Self-check: how side-chain changes alter an antibody's predicted grip on a YCII-related domain protein

The target is a YCII-related domain-containing protein from bacteria, and the binder is an antibody Fv with a heavy chain (HC) and a light chain (LC). The site poses a mixed chemical problem. Greasy and aromatic surface lies close to both acidic and basic side chains, so a binder must bury nonpolar groups while giving each charge a suitable partner. Structures and outcomes alike are computed, not measured: a structure prediction model's scoring of the interface decides every verdict on binding.

Target sequence: MHIADPRQVPAGVFLYTLRPLRLAMLTEGPTPEEQALAGQHWEYSIDLLKRGILSFAGRTTLPDADCFAIAVIRAGSEREADSIMNADPAVAGGVFTAKLYPFQPMLMGEWPAKEIAVSYD

Starting binder: VH: QVHLVQSGSELKKPGASVKVSCKASGYSITDNDMKWVRQAPGQGLEWMGWINAFSGKPAYAQGFTGRFVFSLDTSVDTAFLEISSLKTEDTGIYYCATQEPDPNDIFARFDLPLLVWGRGTLVTVSS VL: QSVLTQPPSASGTPGQSVNISCSGSSSNIKSLHVYWYQQLPGTAPKLLIYRNKKRPSGVPDRFSGSKSDTSASLAISGLRSEDEADYYCATVNPWFFSILFGGGTKLTVL

Modelled complex:
């Protein structure tokens, strides 16, 4: 897999949170629409990653009301970052709620990883 | 060596309850989520859900809410599946499964490659 | 609803090759890793392929996986009688930590 050079992407940094709108999608399983939109959300996130826009994403693992995901992205403006966040199919489709924050990276450690957890043909 | 030892076959009548155990050895059950898979006679594999190893909080697939309960007893490294108000359509083999942790790849848990399976517990529900 | 469709059966003769297909959608096979499980008669499932094409230790290289768009395929070359088993494709949803299994394909080696 090829990821764009991060020095070729706008320097602004933003964080957004994603939260499931319906808790029961975690505890009792997603509806077919929720499943489909979550899959499209994953594809969208992989595309952002390949383009160097998405720097980091992850989610909390507990299947409860405190569940949320984060995405740290690069964008040229808050308006651009907001557009990226709201273009996520799961946000646009009302499966996740989202909130955007201007963000400053402060500390970064090394992570043990053999390869990123994504693969396309 | 990581392996999962499941309790023996159960023969039950409709309306009864059953509790299937899945004992982990070679690792602590609190280090890795436990997954449950059902296989009805002559049928395919069916995802039932999982239980978070850290918190003990379960997540169920659709169709497995209500009568199915996942739990952990960390003092004996054992996960449990309890099925109440048994129906004849609950007849099948119930598997527990997990993956070995990989300290050199933090993404390994994300992939859910179920490398470690119990042998399965046959639950037969007949009148 | 989220369905991975496999042919219910497949067959081949010893030494030949066979492909087992798995059809899905953009929300599963296209965007998620594909896994394959073998289930020998009377045994628990065994992981054959993960991350579309990777083999766990101990799985011979005559088993190979691939995917294109919304379809995946398990190829088995040099068929042997011990390959007679049920084969399941699967995808893993990273948001729900859940597995979607295909319906399974019974492989007969004639």
């Amino acid at each position: 897999m090829h990821i764009a050079d991060p020095r070729q992407v706008p320097a602004g940094v933003f964080l957004y949170t994603l939260r499931p709108l319906r808790l029961a999608m975690l505890t009792e399983g997603p509806t077919p629409e929720e499943q489909a939109l979550a899959g499209q959300h994953w594809e969208y996130s992989i595309d952002l990653l390949k383009r160097g826009i998405l720097s980091f994403a992850g989610r909390t693992t507990l299947p409860d009301a405190d569940c949320f995901a984060i995405a740290v992205i690069r964008a040229g403006s808050e308006r651009e970052a907001d557009s990226i966040m709201n273009a996520d199919p799961a946000v646009a489709g009302g499966v996740f709620t989202a909130k955007l924050y201007p963000f400053q990276p402060m500390l970064m450690g090394e992570w043990p990883a053999k390869e990123i957890a994504v693969s396309y043909d | 060596q990581v392996h999962l030892v499941q309790s023996g076959s159960e023969l039950k009548k409709p309306g009864a309850s059953v509790k299937v155990s899945c004992k982990a050895s070679g690792y602590s059950i609190t280090d890795n989520d436990m997954k449950w898979v059902r296989q009805a006679p002559g049928q395919g594999l069916e995802w039932m859900g999982w239980i978070n190893a850290f918190s003990g909080k379960p997540a169920y697939a659709q169709g497995f809410t209500g009568r199915f309960v996942f739990s952990l007893d960390t003092s004996v490294d054992t996960a449990f599946l309890e099925i109440s108000s048994l129906k004849t359509e609950d007849t099948g083999i119930y598997y527990c499964a997990t993956q070995e942790p990989d300290p050199n790849d933090i993404f390994a848990r994300f992939d859910l490659p179920l490398l470690v399976w119990g042998r399965g517990t046959l639950v037969t529900v007949s009148s | 609803q989220s369905v991975l469709t496999q042919p219910p059966s497949a067959s081949g003769t010893p030494g030949q090759s066979v492909n087992i297909s798995c059809s899905g959608s953009s929300s599963n096979i296209k965007s998620l890793h594909v896994y394959w499980y073998q289930q020998l008669p009377g045994t628990a499932p065994k992981l054959l392929i993960y991350r579309n094409k990777k083999r766990p230790s101990g799985v011979p290289d005559r088993f190979s996986g691939s995917k294109s768009d919304t379809s995946a395929s398990l190829a088995i070359s040099g068929l042997r009688s011990e390959d007679e088993a049920d084969y399941y494709c699967a995808t893993v949803n990273p948001w729900f930590f859940s597995i979607l299994f295909g319906g399974g394909t019974k492989l007969t080696v004639l």

Numbering runs sequentially along each chain. In the starting model, HC Lys57 pairs with target Asp64, HC Asp102 with target Lys114, and LC Arg51 with target Glu115. LC Trp95 packs among target Pro20, Arg59, Cys67, Ala69 and Phe96. Each variant below is compared with the running best, which at first is this starting design.

Consider HC P58R with LC S31I/N52D/F96Y. HC Pro58, in CDR-H2, makes only slight contact with target Pro63. LC Ser31, in CDR-L1, hydrogen-bonds to the backbone of target Gly39 and packs on Glu43. LC Asn52, in CDR-L2, has no steady contact, while LC Phe96, in CDR-L3, packs on target Met25, Leu26, Pro30 and Ala38. How does this variant look for binding?

Result: Poor; predicted binding deteriorates, and the running best stays. Tyr96 keeps all four of Phe96's partners, Arg58 still makes slight contact, and Asp52 stays unattached. Ile31 touches Gly39 but loses the hydrogen bond. A greasy side chain near charged Glu43 is one plausible cost, though four changes arrive together.

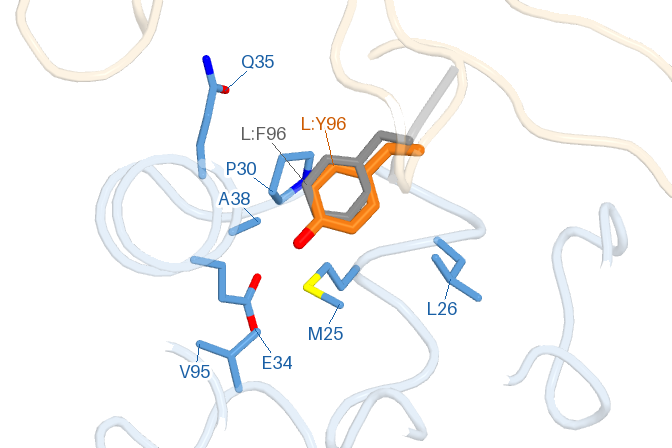
LC F96Y, old side chain gray and new one orange, with target residues including Met25, Leu26, Pro30 and Ala38 in blue. The close-ups each come from a single predicted structure, whose polar contacts are dashed; the discussion ignores those that don't recur across predictions.

Next, HC D105Q with LC S26Y/F97L. HC Asp105, in CDR-H3, packs on target Lys114. LC Ser26, in CDR-L1, lightly meets Glu43, and LC Phe97, in CDR-L3, packs on Arg59 and Thr61. Is this variant a stronger binder?

Result: No, it is predicted to be a much weaker binder, so the running best is unchanged. Tyr26 gains packing on target Gln40 and Glu43 and a hydrogen bond to Glu43, but Gln105 finds no steady partner and Leu97 only skims Arg59. The salt bridge from HC Asp102 to Lys114 also disappears. Removing a negative charge beside Lys114 probably hurts.

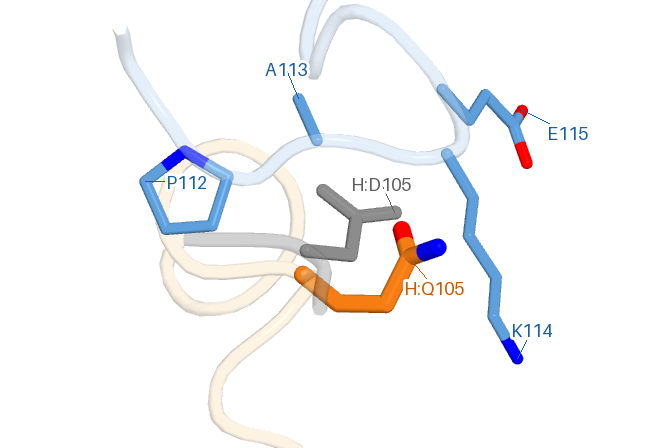
HC D105Q, with target Pro112, Ala113, Lys114 and Glu115.

Now HC F110L with LC N52F/N93H. HC Phe110, in CDR-H3, packs on target Trp42. LC Asn52 has no steady contact, and LC Asn93, in CDR-L3, lightly touches Gln35 and Ala38. Is this variant a weaker or stronger partner for the target?

Result: Apparently neither; predicted binding is about the same, and the running best is kept. Leu110 packs on target Ala117 instead of Trp42. His93 hydrogen-bonds to the backbone of Gln35 and packs on Gln35 and Ala38, while Phe52 stays idle. LC Ser31 loses its hydrogen bond to Gly39, so gains and losses may roughly cancel.

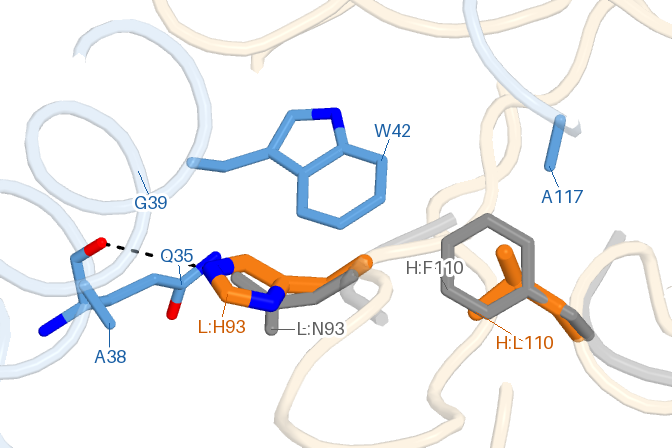
LC N93H and HC F110L, with target Gln35, Ala38, Gly39, Trp42 and Ala117.

Take HC N104R/I106P with LC H33K/F97Y. In CDR-H3, Asn104 shares a backbone hydrogen bond with target Ala113, and Ile106 shares one with Pro112 while packing on Trp111 and Pro112. LC His33, in CDR-L1, has no steady contact; LC Phe97 packs on Arg59 and Thr61. True or false: with these changes, the binder no longer binds the target as well as the running best.

Result: True, it is predicted to bind less well, and the running best stands. Lys33 gains a hydrogen bond to the backbone of target Ser119 and packs on Tyr120. Pro106 keeps its packing but loses the backbone bond, Arg104 just grazes Pro112, and Tyr97 just grazes Arg59. Proline's limited capacity for backbone hydrogen bonding may contribute. Salt bridges from HC Asp102 and LC Lys54 are lost too.

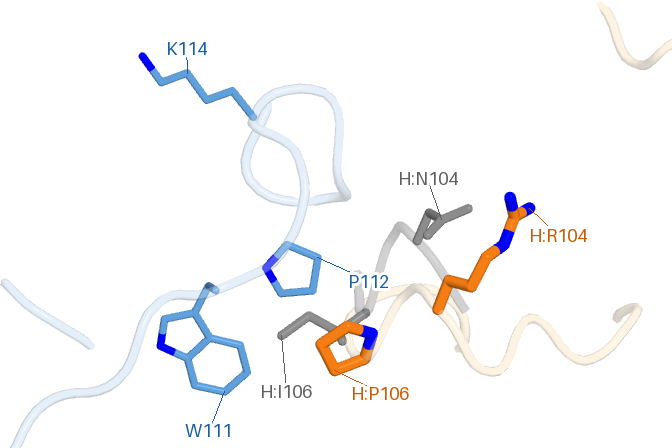
HC I106P and HC N104R, with target Trp111, Pro112 and Lys114.

Here is HC S55E with LC S27T/F96N. HC Ser55, in CDR-H2, lightly touches target Leu62. LC Ser27, in CDR-L1, packs on Ala36, and LC Phe96 packs on Met25, Leu26, Pro30 and Ala38. How does this variant look for binding?

Result: Poor; binding is expected to deteriorate, and the running best remains. Thr27 keeps Ala36. Glu55 packs on Leu62 but brings a negative charge close to target Asp64, and Asn96 retains only slight contacts. Trading a large aromatic ring for a small polar group in a largely greasy patch is a likely cost, though not isolated.

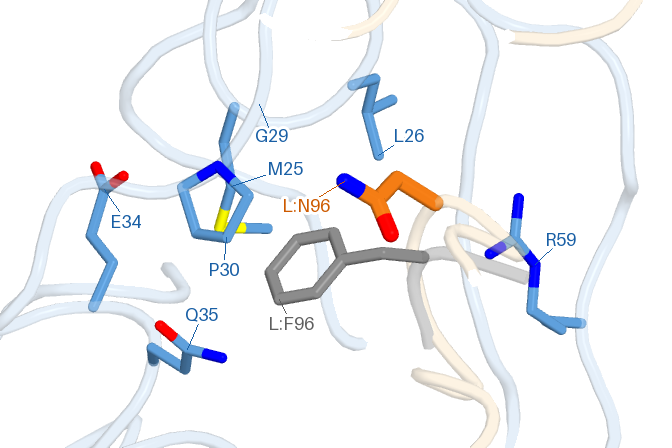
LC F96N, with target residues including Met25, Leu26, Pro30, Gln35 and Arg59.

Then HC A59L with LC S31Q/R51H/F97S. HC Ala59, in CDR-H2, packs on target Pro63. LC Ser31 hydrogen-bonds to the Gly39 backbone and packs on Glu43; LC Arg51, in CDR-L2, forms a salt bridge with Glu115; LC Phe97 packs on Arg59 and Thr61. Is this variant a stronger binder?

Result: No, it is modelled as a far weaker binder, and the running best holds. Leu59 moves its packing to target Leu26. Gln31 touches Gly39 and Glu43 without the hydrogen bond, Ser97 hydrogen-bonds to Arg59, and His51 finds nothing steady. Losing Arg51's charge pairing is one probable factor among four changes.

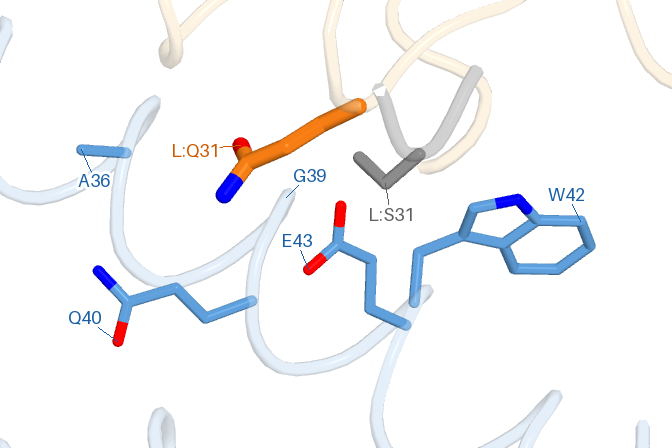
LC S31Q, with target Ala36, Gly39, Gln40, Trp42 and Glu43.

Look at LC S26T/S31N/L32I, all in CDR-L1. Ser26 lightly touches target Glu43, Ser31 hydrogen-bonds to the Gly39 backbone and packs on Glu43, and Leu32 packs on Trp42. Is this variant a weaker or stronger partner for the target?

Result: Stronger, it appears from the prediction, and all three changes carry forward into a new running best. Asn31 makes a backbone hydrogen bond to target Trp42 and packs on Ile46; Ile32 keeps Trp42. Thr26 has no steady contact. LC His33 gains a hydrogen bond to the backbone of Ala117, while Ser27 lets go of Ala36. The new hydrogen bonds may help, but no single change can be credited.

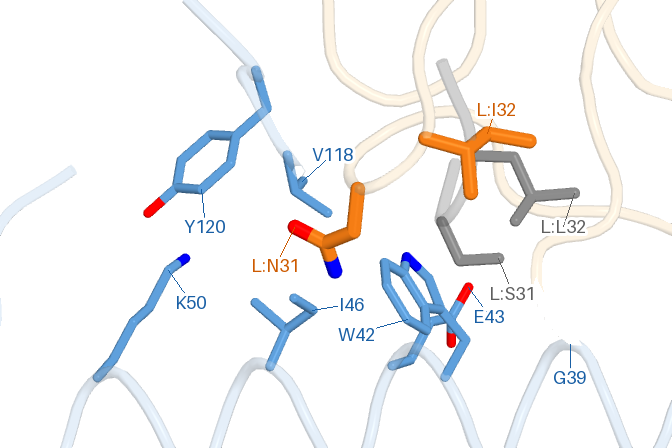
LC S31N and LC L32I, with target residues including Gly39, Trp42, Glu43 and Ile46.

From this new running best, try HC D105N/F110G with LC F97L. HC Asp105 packs on target Lys114, HC Phe110 on Trp42 and Ala117, and LC Phe97 on Arg59 and Thr61. True or false: with these changes, the binder no longer binds the target as well as the running best.

Result: True, predicted binding is worse, and the running best stays. Leu97 keeps both partners, and Asn105 packs on Ala113 and hydrogen-bonds to the backbone of Glu115. Gly110, however, touches nothing steadily, and HC Asp102 again loses Lys114. As with Gln105, a neutral residue beside Lys114 is a plausible cost.

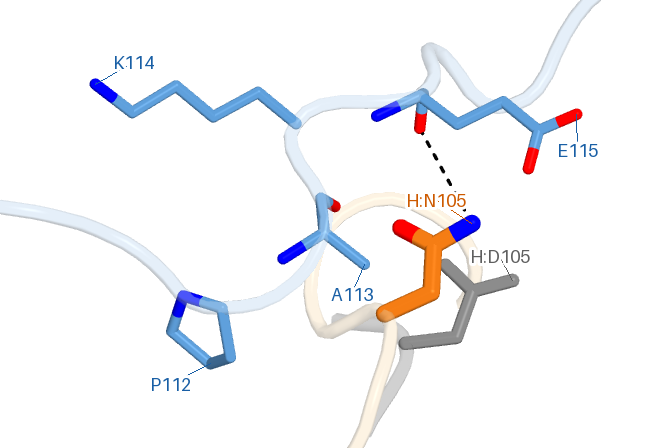
HC D105N, with target Pro112, Ala113, Lys114 and Glu115.

Now HC S55T/A59G with LC N93G/F97I. HC Ser55 lightly touches target Leu62, and HC Ala59 packs on Pro63. LC Asn93 lightly touches Gln35, and LC Phe97 packs on Arg59 and Thr61. How does this variant look for binding?

Result: Promising; predicted binding improves, and all four changes join the running best. The binder settles into a shifted pose. Thr55 packs on target Leu62, Ile97 packs on Leu26 and Arg59, and Gly59 and Gly93 make only slight contacts. HC Trp50 now reaches Thr27, and HC Asn52 hydrogen-bonds to both the side chain and backbone of Thr61. Those added polar contacts may help, but the four changes are not separated.

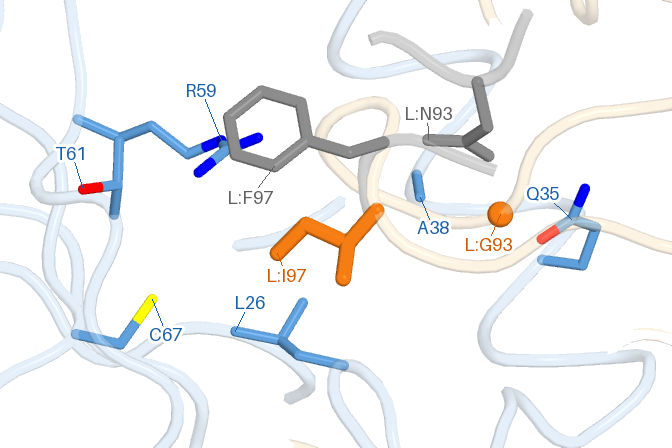
LC F97I and LC N93G, with target residues including Leu26, Gln35, Arg59 and Thr61.

Next comes HC K57E with LC R51L/F96I. In the updated running best, HC Lys57, in CDR-H2, packs on target Pro63 and forms a salt bridge with Asp64. LC Arg51 hydrogen-bonds to the backbone of Ser119 and packs on Ser119 and Tyr120, while LC Phe96 packs on Trp42. Is this variant a stronger binder?

Result: No, it is predicted to be much weaker, and the running best is retained. The model finds no reliable arrangement, so new contacts cannot be read. Glu57 would swap attraction to Asp64 for repulsion, a likely contributor.

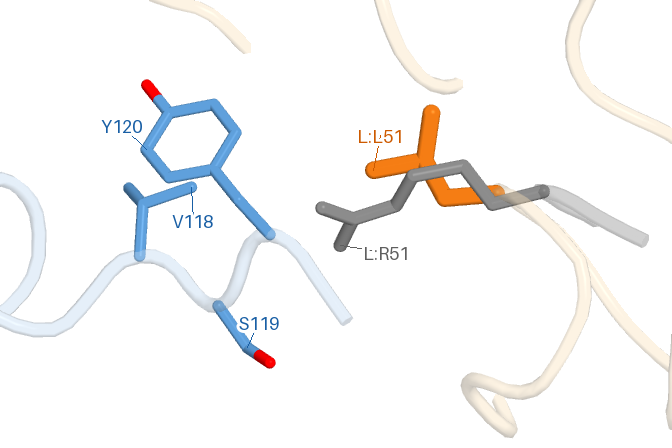
LC R51L, with target Val118, Ser119 and Tyr120.

Consider HC K57W/G59W/I106K with LC G93T. HC Lys57 packs on target Pro63 and pairs with Asp64; Gly59 lightly touches Pro63. HC Ile106 packs on Trp111 and Pro112 and shares a backbone hydrogen bond with Pro112. LC Gly93 lightly touches Gln35. Is this variant a weaker or stronger partner for the target?

Result: Weaker, it appears, and by a large predicted margin; the running best stays. Trp57 keeps Pro63 but not the salt bridge, and Trp59 packs on Thr27 and Pro63. Thr93 packs on Leu26 and hydrogen-bonds to its backbone. Lys106 has no steady contact, plausibly because a charge suits the greasy Trp111 and Pro112 surface poorly. The pose also shifts.

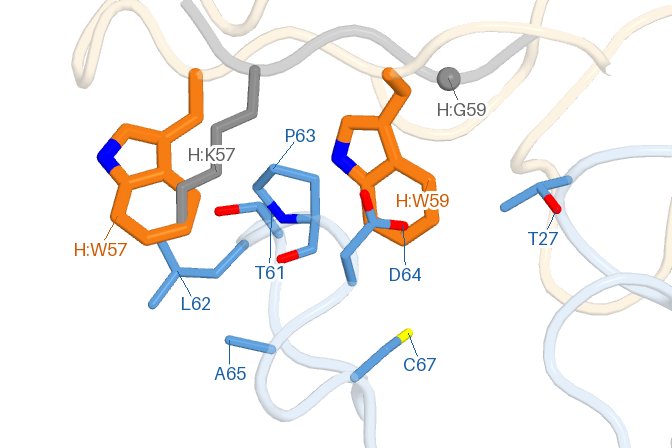
HC G59W and HC K57W, with target residues including Thr27, Leu62, Pro63 and Asp64.

Then HC P58R/F110L with LC H33T/G93L. HC Pro58 lightly touches target Pro63, and HC Phe110 packs on Trp42. LC His33 packs on Tyr120, and LC Gly93 lightly touches Gln35. True or false: with these changes, the binder no longer binds the target as well as the running best.

Result: True, it is predicted to bind far less well, and the running best is unchanged. Arg58 merely brushes Thr27, Leu110 and Thr33 pack on Ala117, and Leu93 packs on Gln35. The pose shifts, costing HC Trp50 its Thr27 contact and HC Asn52 its hydrogen bonds to Thr61. Added bulk at LC 93 may contribute.

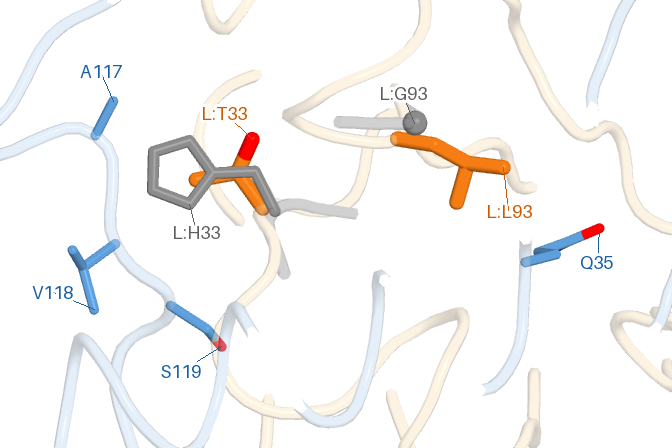
LC H33T and LC G93L, the old binder laid onto the new pose, with target Gln35, Ala117, Val118 and Ser119.

Take HC W50S/F107V with LC N31W/R51L. HC Trp50, in CDR-H2, packs on target Thr27 and Pro63, and HC Phe107, in CDR-H3, on Trp111 and Ala113. LC Asn31 packs on Gly39 and Glu43; LC Arg51 hydrogen-bonds to the Ser119 backbone and packs on Ser119 and Tyr120. How does this variant look for binding?

Result: Poor; predicted binding deteriorates, and the running best remains. Trp31 packs on target Gly39, Gln40 and Glu43, but Ser50, Val107 and Leu51 all lack steady contacts. The loss of two large aromatic side chains probably matters.

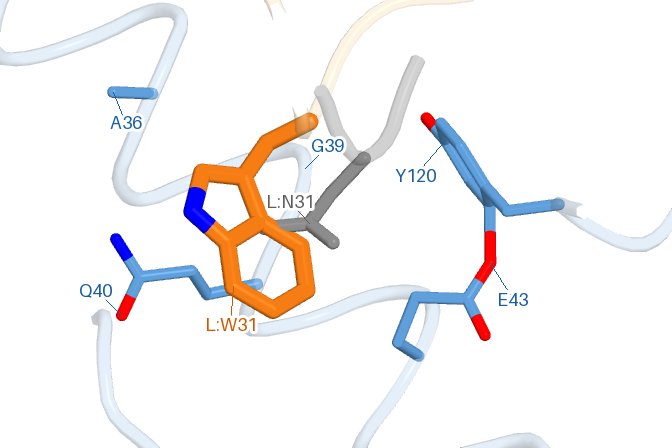
LC N31W, with target Ala36, Gly39, Gln40, Glu43 and Tyr120.

Finally, HC F110V with LC S27A/R51S/P94G. HC Phe110 packs on target Trp42, LC Ser27 on Ala36, and LC Pro94, in CDR-L3, on Met25, Pro30 and Ala38. LC Arg51 holds Ser119 and Tyr120 as before. Is this variant a stronger binder?

Result: No, it is predicted to be a far weaker binder, and the running best stands. No dependable arrangement emerges, so contacts cannot explain the result. Shrinking several contact residues at once is a reasonable suspect.

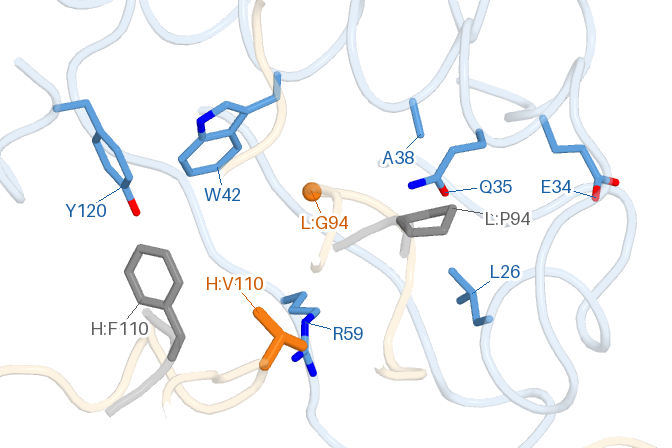
LC P94G and HC F110V, the variant laid onto the earlier design's pose, with target residues including Leu26, Ala38, Trp42 and Tyr120.

The overall best is therefore the design carrying HC S55T/A59G and LC S26T/S31N/L32I/N93G/F97I, predicted to bind better than the start.

Final binder: VH: QVHLVQSGSELKKPGASVKVSCKASGYSITDNDMKWVRQAPGQGLEWMGWINAFTGKPGYAQGFTGRFVFSLDTSVDTAFLEISSLKTEDTGIYYCATQEPDPNDIFARFDLPLLVWGRGTLVTVSS VL: QSVLTQPPSASGTPGQSVNISCSGSTSNIKNIHVYWYQQLPGTAPKLLIYRNKKRPSGVPDRFSGSKSDTSASLAISGLRSEDEADYYCATVGPWFISILFGGGTKLTVL

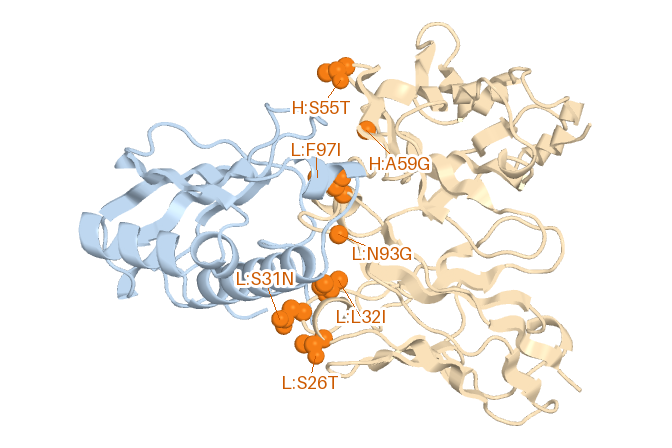
The whole final complex, target pale blue and binder pale orange, with side chains that differ from the start as orange spheres.

What does this target want? The predictions favor a positive charge at HC 57 facing target Asp64, and negative charges at HC 102 and 105 near Lys114. They favor Arg at LC 51: His, Leu and Ser there appear only in weaker variants. Greasy or aromatic side chains suit HC 50, 106 and 107 and LC 96, where even Tyr comes with a loss. HC 110 is less strict, since Leu appears once in a neutral variant and once in a much weaker one. LC Trp95, never changed, remains a central contact in the model.

Around these anchors, the best design has Thr at HC 55, Gly at HC 59 and LC 93, Asn at LC 31 and Ile at LC 97. These arrived in groups, so their separate values are unknown. The predictions caution against acid near Asp64, lysine at HC 106, and bulky replacements at HC 59 or LC 93, though every such warning comes from combined changes.